The starting design was a 64-residue minibinder that laid its first helix across the target, a DUF5348 domain-containing protein from the Terrabacteria group. All structures and binding effects described here were computed, not measured in a laboratory.

Target sequence: MSAFLGPIHARMYGKVQAVNALADTIAAFSDAQSWTSALLTDLRASLPAPSGTLEQVIDLSQIHASLSGLVDQAERRLAFAVTHAIASDAAHIQDLCTLMENQGAQAAPQTTESCVAAWQTMDTYWLDGMPCDGGVQFLQTEPDEVIWSVHGQHPTPDYWTLRIHWMQGFCTKLHLRLEMLNDNTFRLTQEG

Starting binder sequence: MSRRMRAALSMAIWQLDYEIAYLEDKRDRLEQNGDDEEARRAIRIIERIIEALRRLKRFLERLM

In silico complex, binder last:
């Protein structure tokens, strides 16, 4: 065995699973709203999510390539769900933003000991490319203030709108303030 | 332990996992590119760095 799975690979797979679950949630929501008739079924048929444990889905001779493929598929699944949910009426994005706020609030713990802990919990739900891609850079990491920038491309133009609403729901639940300092830089602080 | 120290330790541990993953990927690419002496030397150096980072991570985890 020339390669081993470690904590970072488990973390990456957890993020893949979270994004895949969110894609399913959006597709199911669209069907429930009658915006689509079978979007969840179509998503699962055309872009299936991995089944099983990390050890069952990873090629140990090609760990980086295997994970990268899982990341790409999760990103495509999310983009597919969003694109089809709003295809009949672009105004549906407003209802998806509300859904995202609710999803973020549900993901938030009841309390957090710091902005760093809150950030790290949010991070478990989202992908920013592979670890080697430098998708997140920190400008500040203090208990009461985290500032970070994001770097990467996502396959739907609505990606950040939805993720920002998710983060807002998460942060509101914890009484934290989320700001955009510019188009790719965020600041997380304590309210008050 | 202070809130500042816990935040610093938890972020350092988070970042060490990313650094270790980056180096593991670099090592794996070198292994795929052949078996010349320069590649083998680079791999040995990278593996030593990875082990040092893993020891540092374990140390920081014990402080938590």
């Amino acid at each position: 065995m020339s390669a081993f799975l470690g904590p970072i690979h488990a973390r990456m797979y957890g993020k893949v699973q979270a994004v895949n679950a969110l894609a399913d949630t959006i597709a199911a929501f669209s069907d429930a709203q009658s915006w689509t008739s079978a979007l969840l079924t179509d998503l699962r048929a055309s872009l299936p999510a991995p089944s099983g444990t990390l050890e069952q889905v990873i090629d140990l001779s090609q760990i980086h390539a295997s994970l990268s493929g899982l990341v790409d598929q999760a990103e495509r699944r999310l983009a597919f769900a969003v694109t089809h949910a709003i295809a009949s009426d672009a105004a549906h994005i407003q209802d998806l933003c509300t859904l995202m706020e609710n999803q973020g609030a549900q993901a938030a713990p009841q309390t957090t000991e710091s902005c760093v802990a809150a950030w790290q919990t949010m991070d478990t739900y989202w992908l920013d490319g592979m670890p080697c891609d430098g998708g997140v850079q920190f400008l500040q990491t203090e208990p009461d203030e985290v500032i970070w920038s994001v770097h990467g491309q996502h396959p739907t133009p609505d990606y950040w709108t939805l993720r920002i609403h998710w983060m807002q729901g998460f942060c509101t639940k914890l009484h934290l303030r989320l700001e955009m300092l510019n188009d790719n830089t965020f600041r997380l602080t304590q309210e008050g | 332990m202070s809130r500042r120290m816990r935040a610093a330790l938890s972020m350092a541990i988070w970042q060490l996992d990313y650094e270790i993953a980056y180096l593991e990927d670099k090592r794996d690419r070198l292994e795929q590119n052949g078996d010349d002496e320069e590649a083998r030397r680079a791999i040995r150096i990278i593996e030593r760095i990875i082990e040092a980072l893993r020891r540092l991570k374990r140390f920081l985890e014990r402080l938590m």

At one end of that helix, binder R3 and R4 formed salt bridges with target D144 and E142, while binder A7 rested against target V116 and P143. In the middle, binder M11 and W14 covered a largely hydrophobic patch around target V116, W119 and F138. Farther along, binder Y18, A21 and Y22 lay over target I8, P131 and C132, and binder D25 reached target H64. Each mutant was made by substituting binder residues in the best design so far.

The short version for R3->M/S10->N/W14->E: far worse predicted binding than the starting design. The mutant could not be placed on the target with confidence. It gave up the arginine that paired with target D144 and the tryptophan that lay against target W119 and F138. A carboxylate probably suited those aromatic rings and nearby target D123 poorly, although the effects of the three substitutions could not be separated.

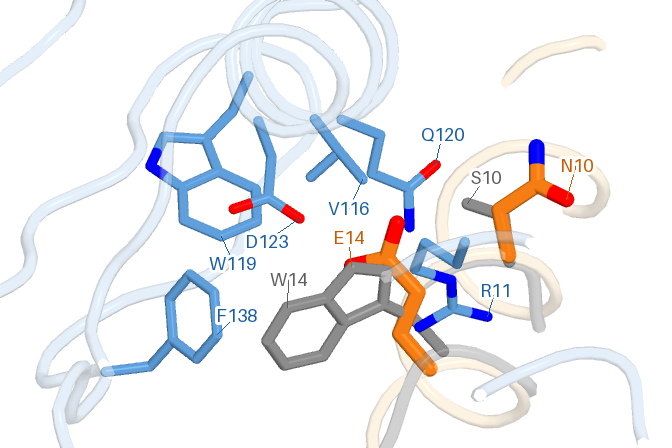
W14->E and S10->N laid onto the earlier pose near target W119, Q120, D123 and F138, with old side chains gray, new ones orange and target residues blue. Throughout, dashed lines are the polar contacts of just the one model drawn; the description keeps to bonds found in a majority of the models.

Consider A7->R/S10->N/W14->F, which tended to leave predicted binding alone. The binder shifted, and R7 took over the salt bridge to target D144 as R3 lost its contacts. F14 stayed against target W119 and F138, while N10 lacked the backbone hydrogen bond that S10 had made to target Q120. New contacts, including a hydrogen bond from binder Y18 to the backbone of target V136, may have offset the losses. The starting design was kept.

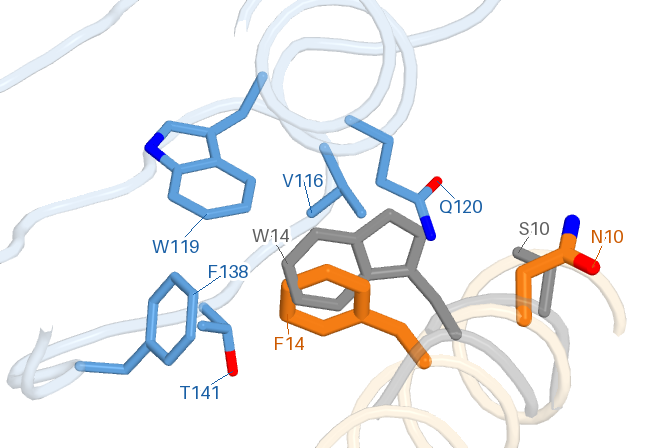
W14->F and S10->N, with the old binder laid onto the new pose, near target W119, Q120 and F138.

The way I see it, D17->E was a non-event for predicted binding. Aspartate and glutamate both formed a salt bridge with target R11, so the extra methylene apparently added little to an existing charge pair. The substitution was not carried forward.

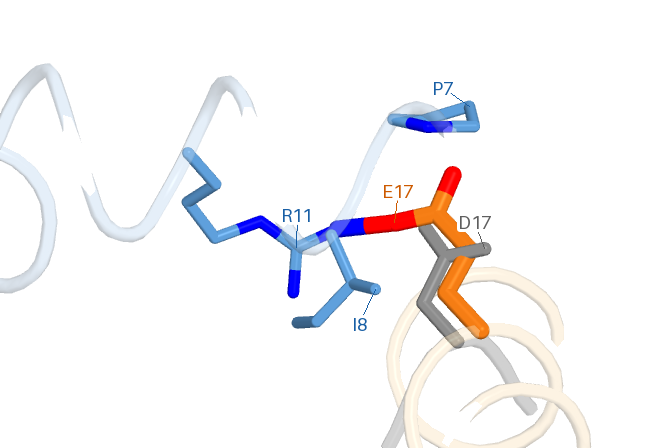
D17->E beside target P7, I8 and R11.

The W14->F/D25->A/D28->E mutant showed better predicted binding and became the best design so far. Binder D28 had made no lasting contact, but the longer E28 reached target Q62 and hydrogen-bonded to the backbone of target I63, H64 and A65. Backbone amides at the start of a helix are natural partners for a carboxylate, which could explain the gain, though no mutant isolated it. F14 kept target R11, W119 and F138 as neighbours but lost Q120 and D123, and A25 still touched target H64 without the former hydrogen bond.

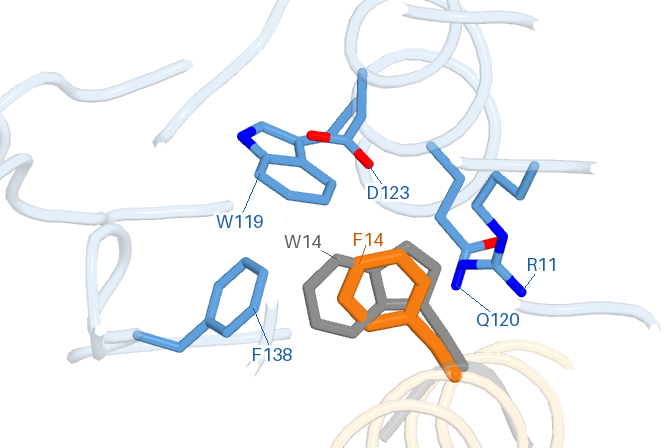
W14->F among target R11, W119, Q120, D123 and F138.

If tested, A25->R was expected to come out level with the best design so far. The arginine kept the contact with target H64 and extended to C132, but binder E28 lost its contact with target Q62 and its hydrogen bonds to I63 and H64. One interaction seemed to have been traded for another, and A25 stayed.

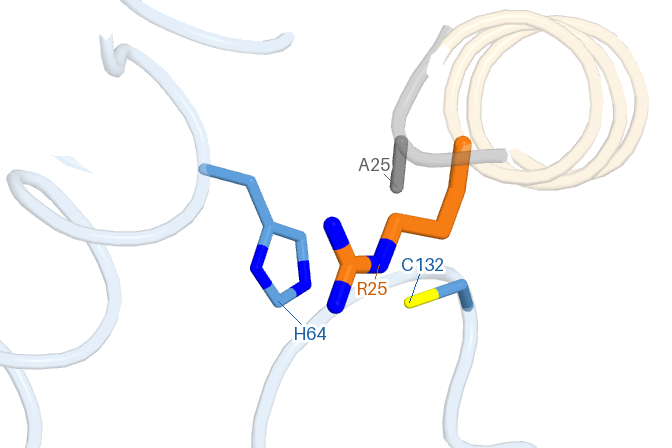
A25->R next to target H64 and C132.

The short version for R3->L/A7->I/Y22->F: much worse binding was predicted. L3 only grazed the target, lacking the arginine's salt bridge to target D144 and hydrogen bond to the E113 backbone. I7 added target S114 to the alanine's contacts, F22 stayed on target C132, and binder S10 lost its backbone hydrogen bond to target Q120. The missing polar interactions were a plausible cause, perhaps compounded by crowding at position 7.

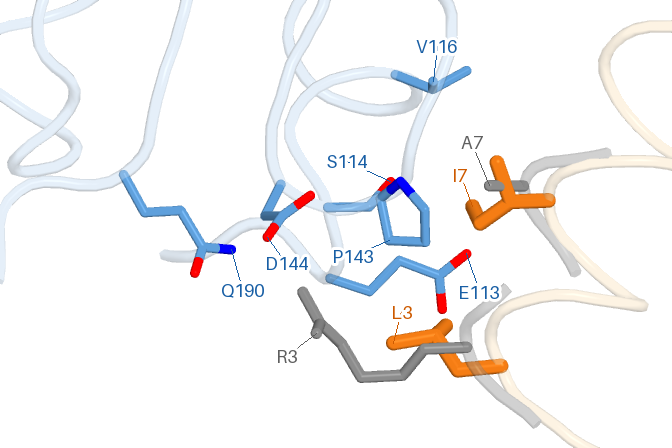
A7->I and R3->L near target E113, S114, V116, P143 and D144.

Consider R3->N/R4->K/F14->Q, which sharply worsened predicted binding. No reliable pose emerged, so the new contacts were unknown. Lysine preserved the charge that had paired with target E142, but asparagine removed the one facing target D144, and glutamine replaced the ring against target W119 and F138 with a polar amide. Either of those losses could have mattered.

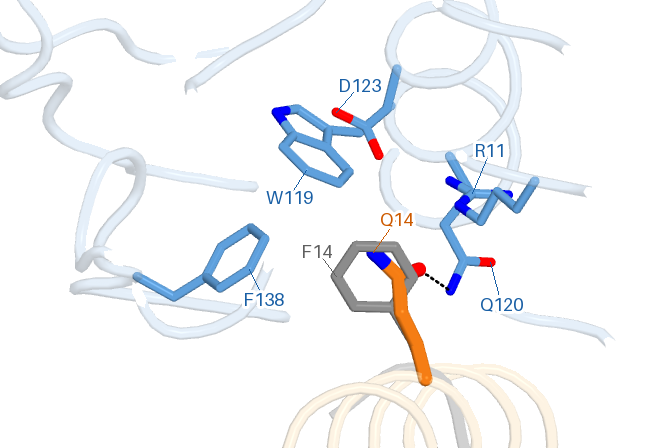
F14->Q with target R11, W119 and F138.

As I read the prediction, R4->H/D17->E/A25->I made no real difference to binding. H4 leaned on target P143 in place of the salt bridge to E142, and E17 only brushed target P7 and I8, whereas D17 had by then settled against I8. I25 added target C132, but binder E28 lost the same contacts as it had beside R25. This suggested that a large residue at position 25 competed with E28. None of the substitutions was kept.

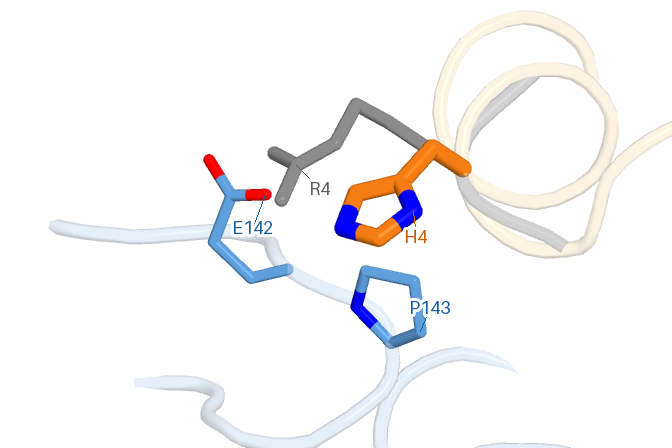
R4->H beside target E142 and P143.

The Y22->T mutant showed improved binding in the prediction and became the best design so far. Tyrosine and threonine both lay against target C132, so the contacts did not explain the gain. The smaller side chain may simply have fitted that spot more easily.

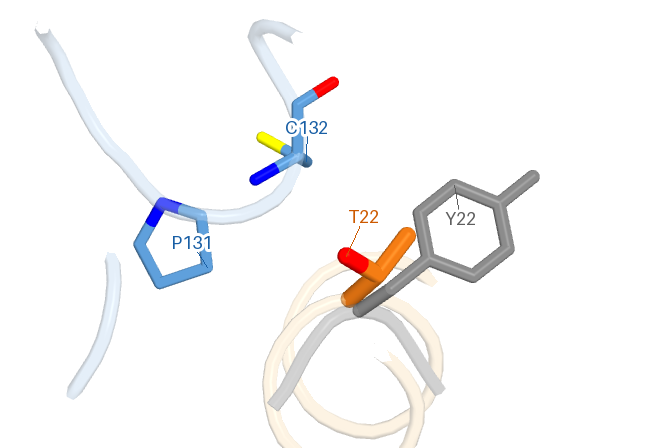
Y22->T near target P131 and C132.

In a test, R3->F would be expected to fall behind the best design so far. The phenylalanine still touched target P143 but could form neither the salt bridge to target D144 nor the hydrogen bond to the E113 backbone. As a lone substitution, it gave the clearest evidence that the arginine's charged tip contributed something that packing did not replace.

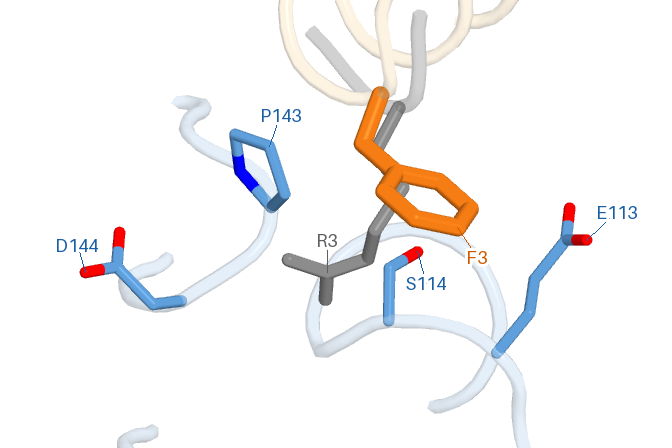
R3->F with target E113, P143 and D144.

In short, Y18->T/T22->M/K57->D was predicted to bind worse. Binder Y18 had spanned target I8 and P131, whereas the shorter T18 reached only P131. M22 remained on target C132, and on the binder's second helix D57 lost the lysine's faint contact with target P7. Uncovering target I8 was a reasonable explanation, but giving up the favourable T22 could also have contributed.

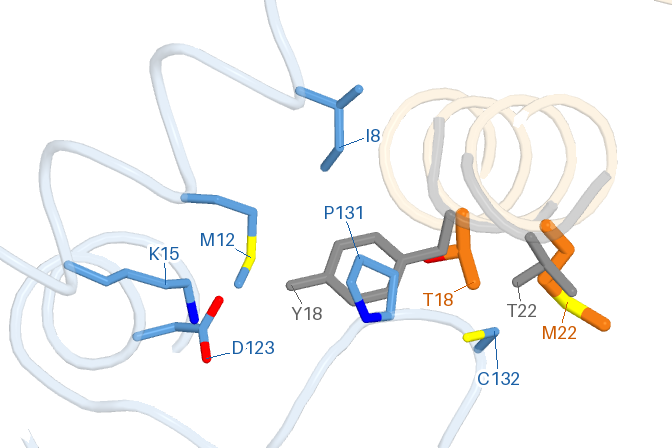
Y18->T and T22->M near target I8, P131 and C132.

Consider R4->W/A7->V/R27->A, which left modelled binding about where it was. W4 exchanged the salt bridge with target E142 for packing against E142 and P143, and V7 added target E142 to the alanine's contacts. A27 lost only glancing contacts with target M1 and A3, while binder M11 regained target V116. The charge at position 4 again looked replaceable, and the mutant was set aside.

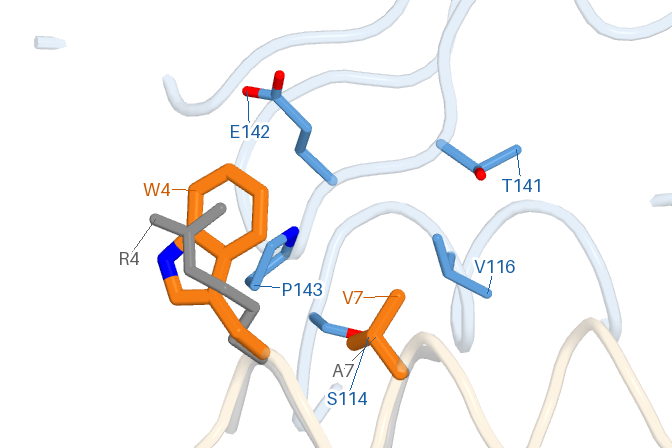
A7->V and R4->W beside target V116, E142 and P143.

The way I see it, R3->E/R6->K/E47->D was a loss for predicted binding. E3 kept only the contact with target P143 and put a negative charge where arginine had paired with target D144. Binder R6 had formed a salt bridge with target E113, which K6 scarcely reached, and the shorter D47 mostly withdrew from target M1. Poorer charge pairing with this acidic part of the target probably accounted for some of the decline.

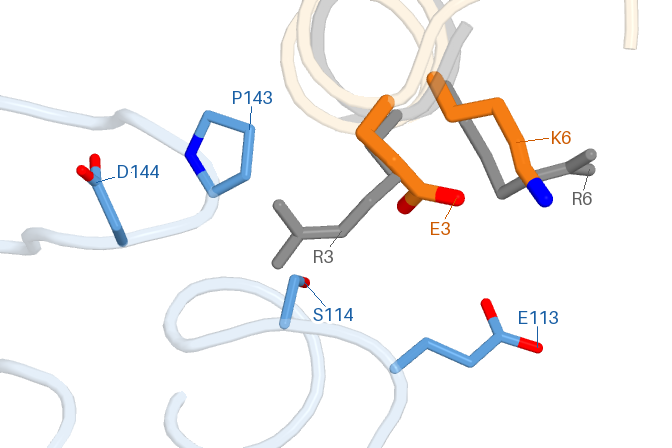
R3->E and R6->K near target E113, P143 and D144.

The R6->H/A7->L/R27->T mutant showed far poorer computed binding. Its position on the target was too uncertain to assign contacts. Histidine probably could not sustain the salt bridge from R6 to target E113, and leucine may have fitted awkwardly where A7 met target V116 and P143. Size alone was not an explanation, since valine and, with a shifted pose, arginine had been tolerated there. Binder R27 had hardly touched the target.

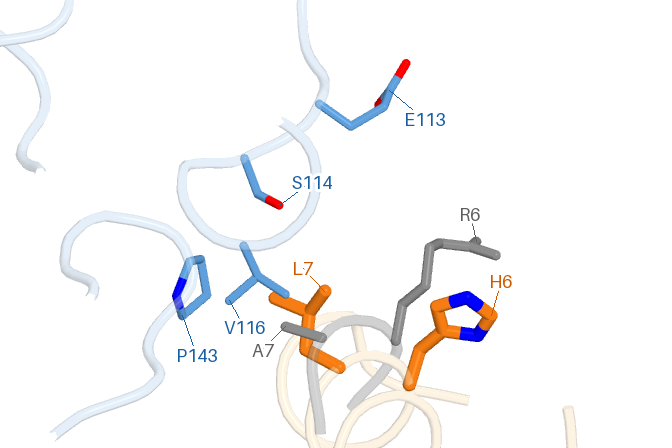
A7->L and R6->H with target E113, V116 and P143.

If tested, D17->L/E28->K/R54->L was expected to finish far behind the best design so far. The prediction gave no dependable binding arrangement. Lysine could not accept the hydrogen bonds that E28 took from the backbone of target I63, H64 and A65, which made it a likely culprit. However, binder D17 had rested on target I8 and binder R54 on target F4, so those substitutions may have shared the blame.

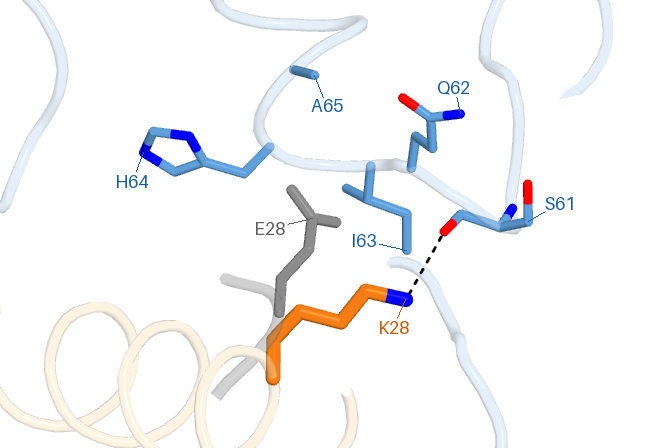
E28->K beside target Q62, I63, H64 and A65.

The short version for Q15->L/A21->F/I45->R: better predicted binding, and all three were carried forward. Binder A21 had touched only target I8 and P131, while F21 also reached target H9, H64, L67 and M130, apparently filling a largely nonpolar pocket. L15 settled against target F138, which Q15 had only skimmed. Position 45 made no steady contact before or after, so the added hydrophobic packing was the likeliest source of the gain, although no substitution was tried alone.

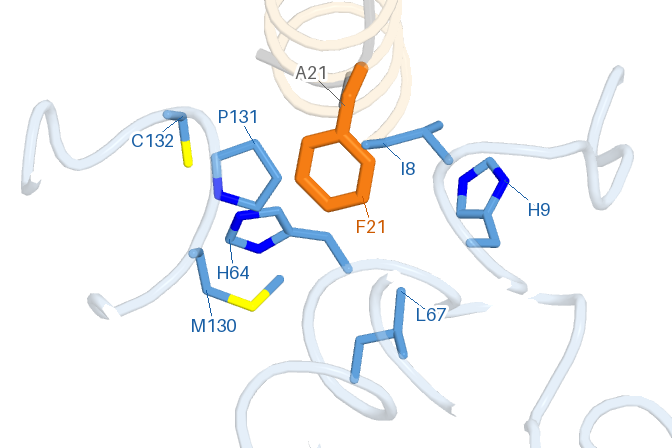
A21->F among target I8, H9, H64, L67, M130 and P131.

That mutant was the best design overall, with a confidently modelled interface and far better predicted binding than the start. It carried W14->F/Q15->L/A21->F/Y22->T/D25->A/D28->E/I45->R.

Final binder sequence: MSRRMRAALSMAIFLLDYEIFTLEAKRERLEQNGDDEEARRAIRRIERIIEALRRLKRFLERLM

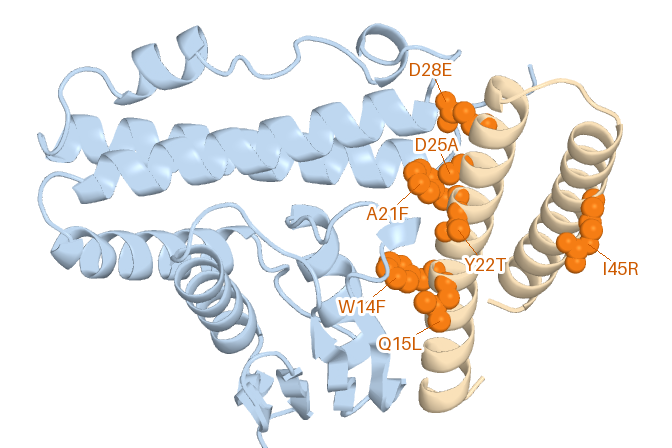
The whole final complex, with the target pale blue, the binder pale orange and the side chains that differ from the start shown as orange spheres.

For this target, the predictions favoured a binder helix with a positive end, a hydrophobic middle and a carboxylate at the far end. At the positive end, they favoured arginine at position 3 to meet target D144 and the E113 backbone and, less certainly, arginine at position 6 to pair with target E113. Position 4 was more permissive, and alanine or valine suited position 7. In the middle, the preferred set was an aromatic ring at 14 against target W119 and F138, flanked by binder M11 and L15, with Y18 across target I8 and P131, F21 in the pocket beside target L67 and M130, and a small threonine at 22 on target C132. At the far end, glutamate at 28 reached the backbone around target I63 and H64, and alanine at 25 appeared to leave it room, with larger residues bringing no net gain.

The predictions weighed most directly against replacing R3 with a nonpolar ring. Other uncharged or acidic residues at 3, polar or acidic ones at 14, leucine or isoleucine at 7, a short side chain at 18 and lysine at 28 also looked worth avoiding, though each appeared only in combination with other substitutions.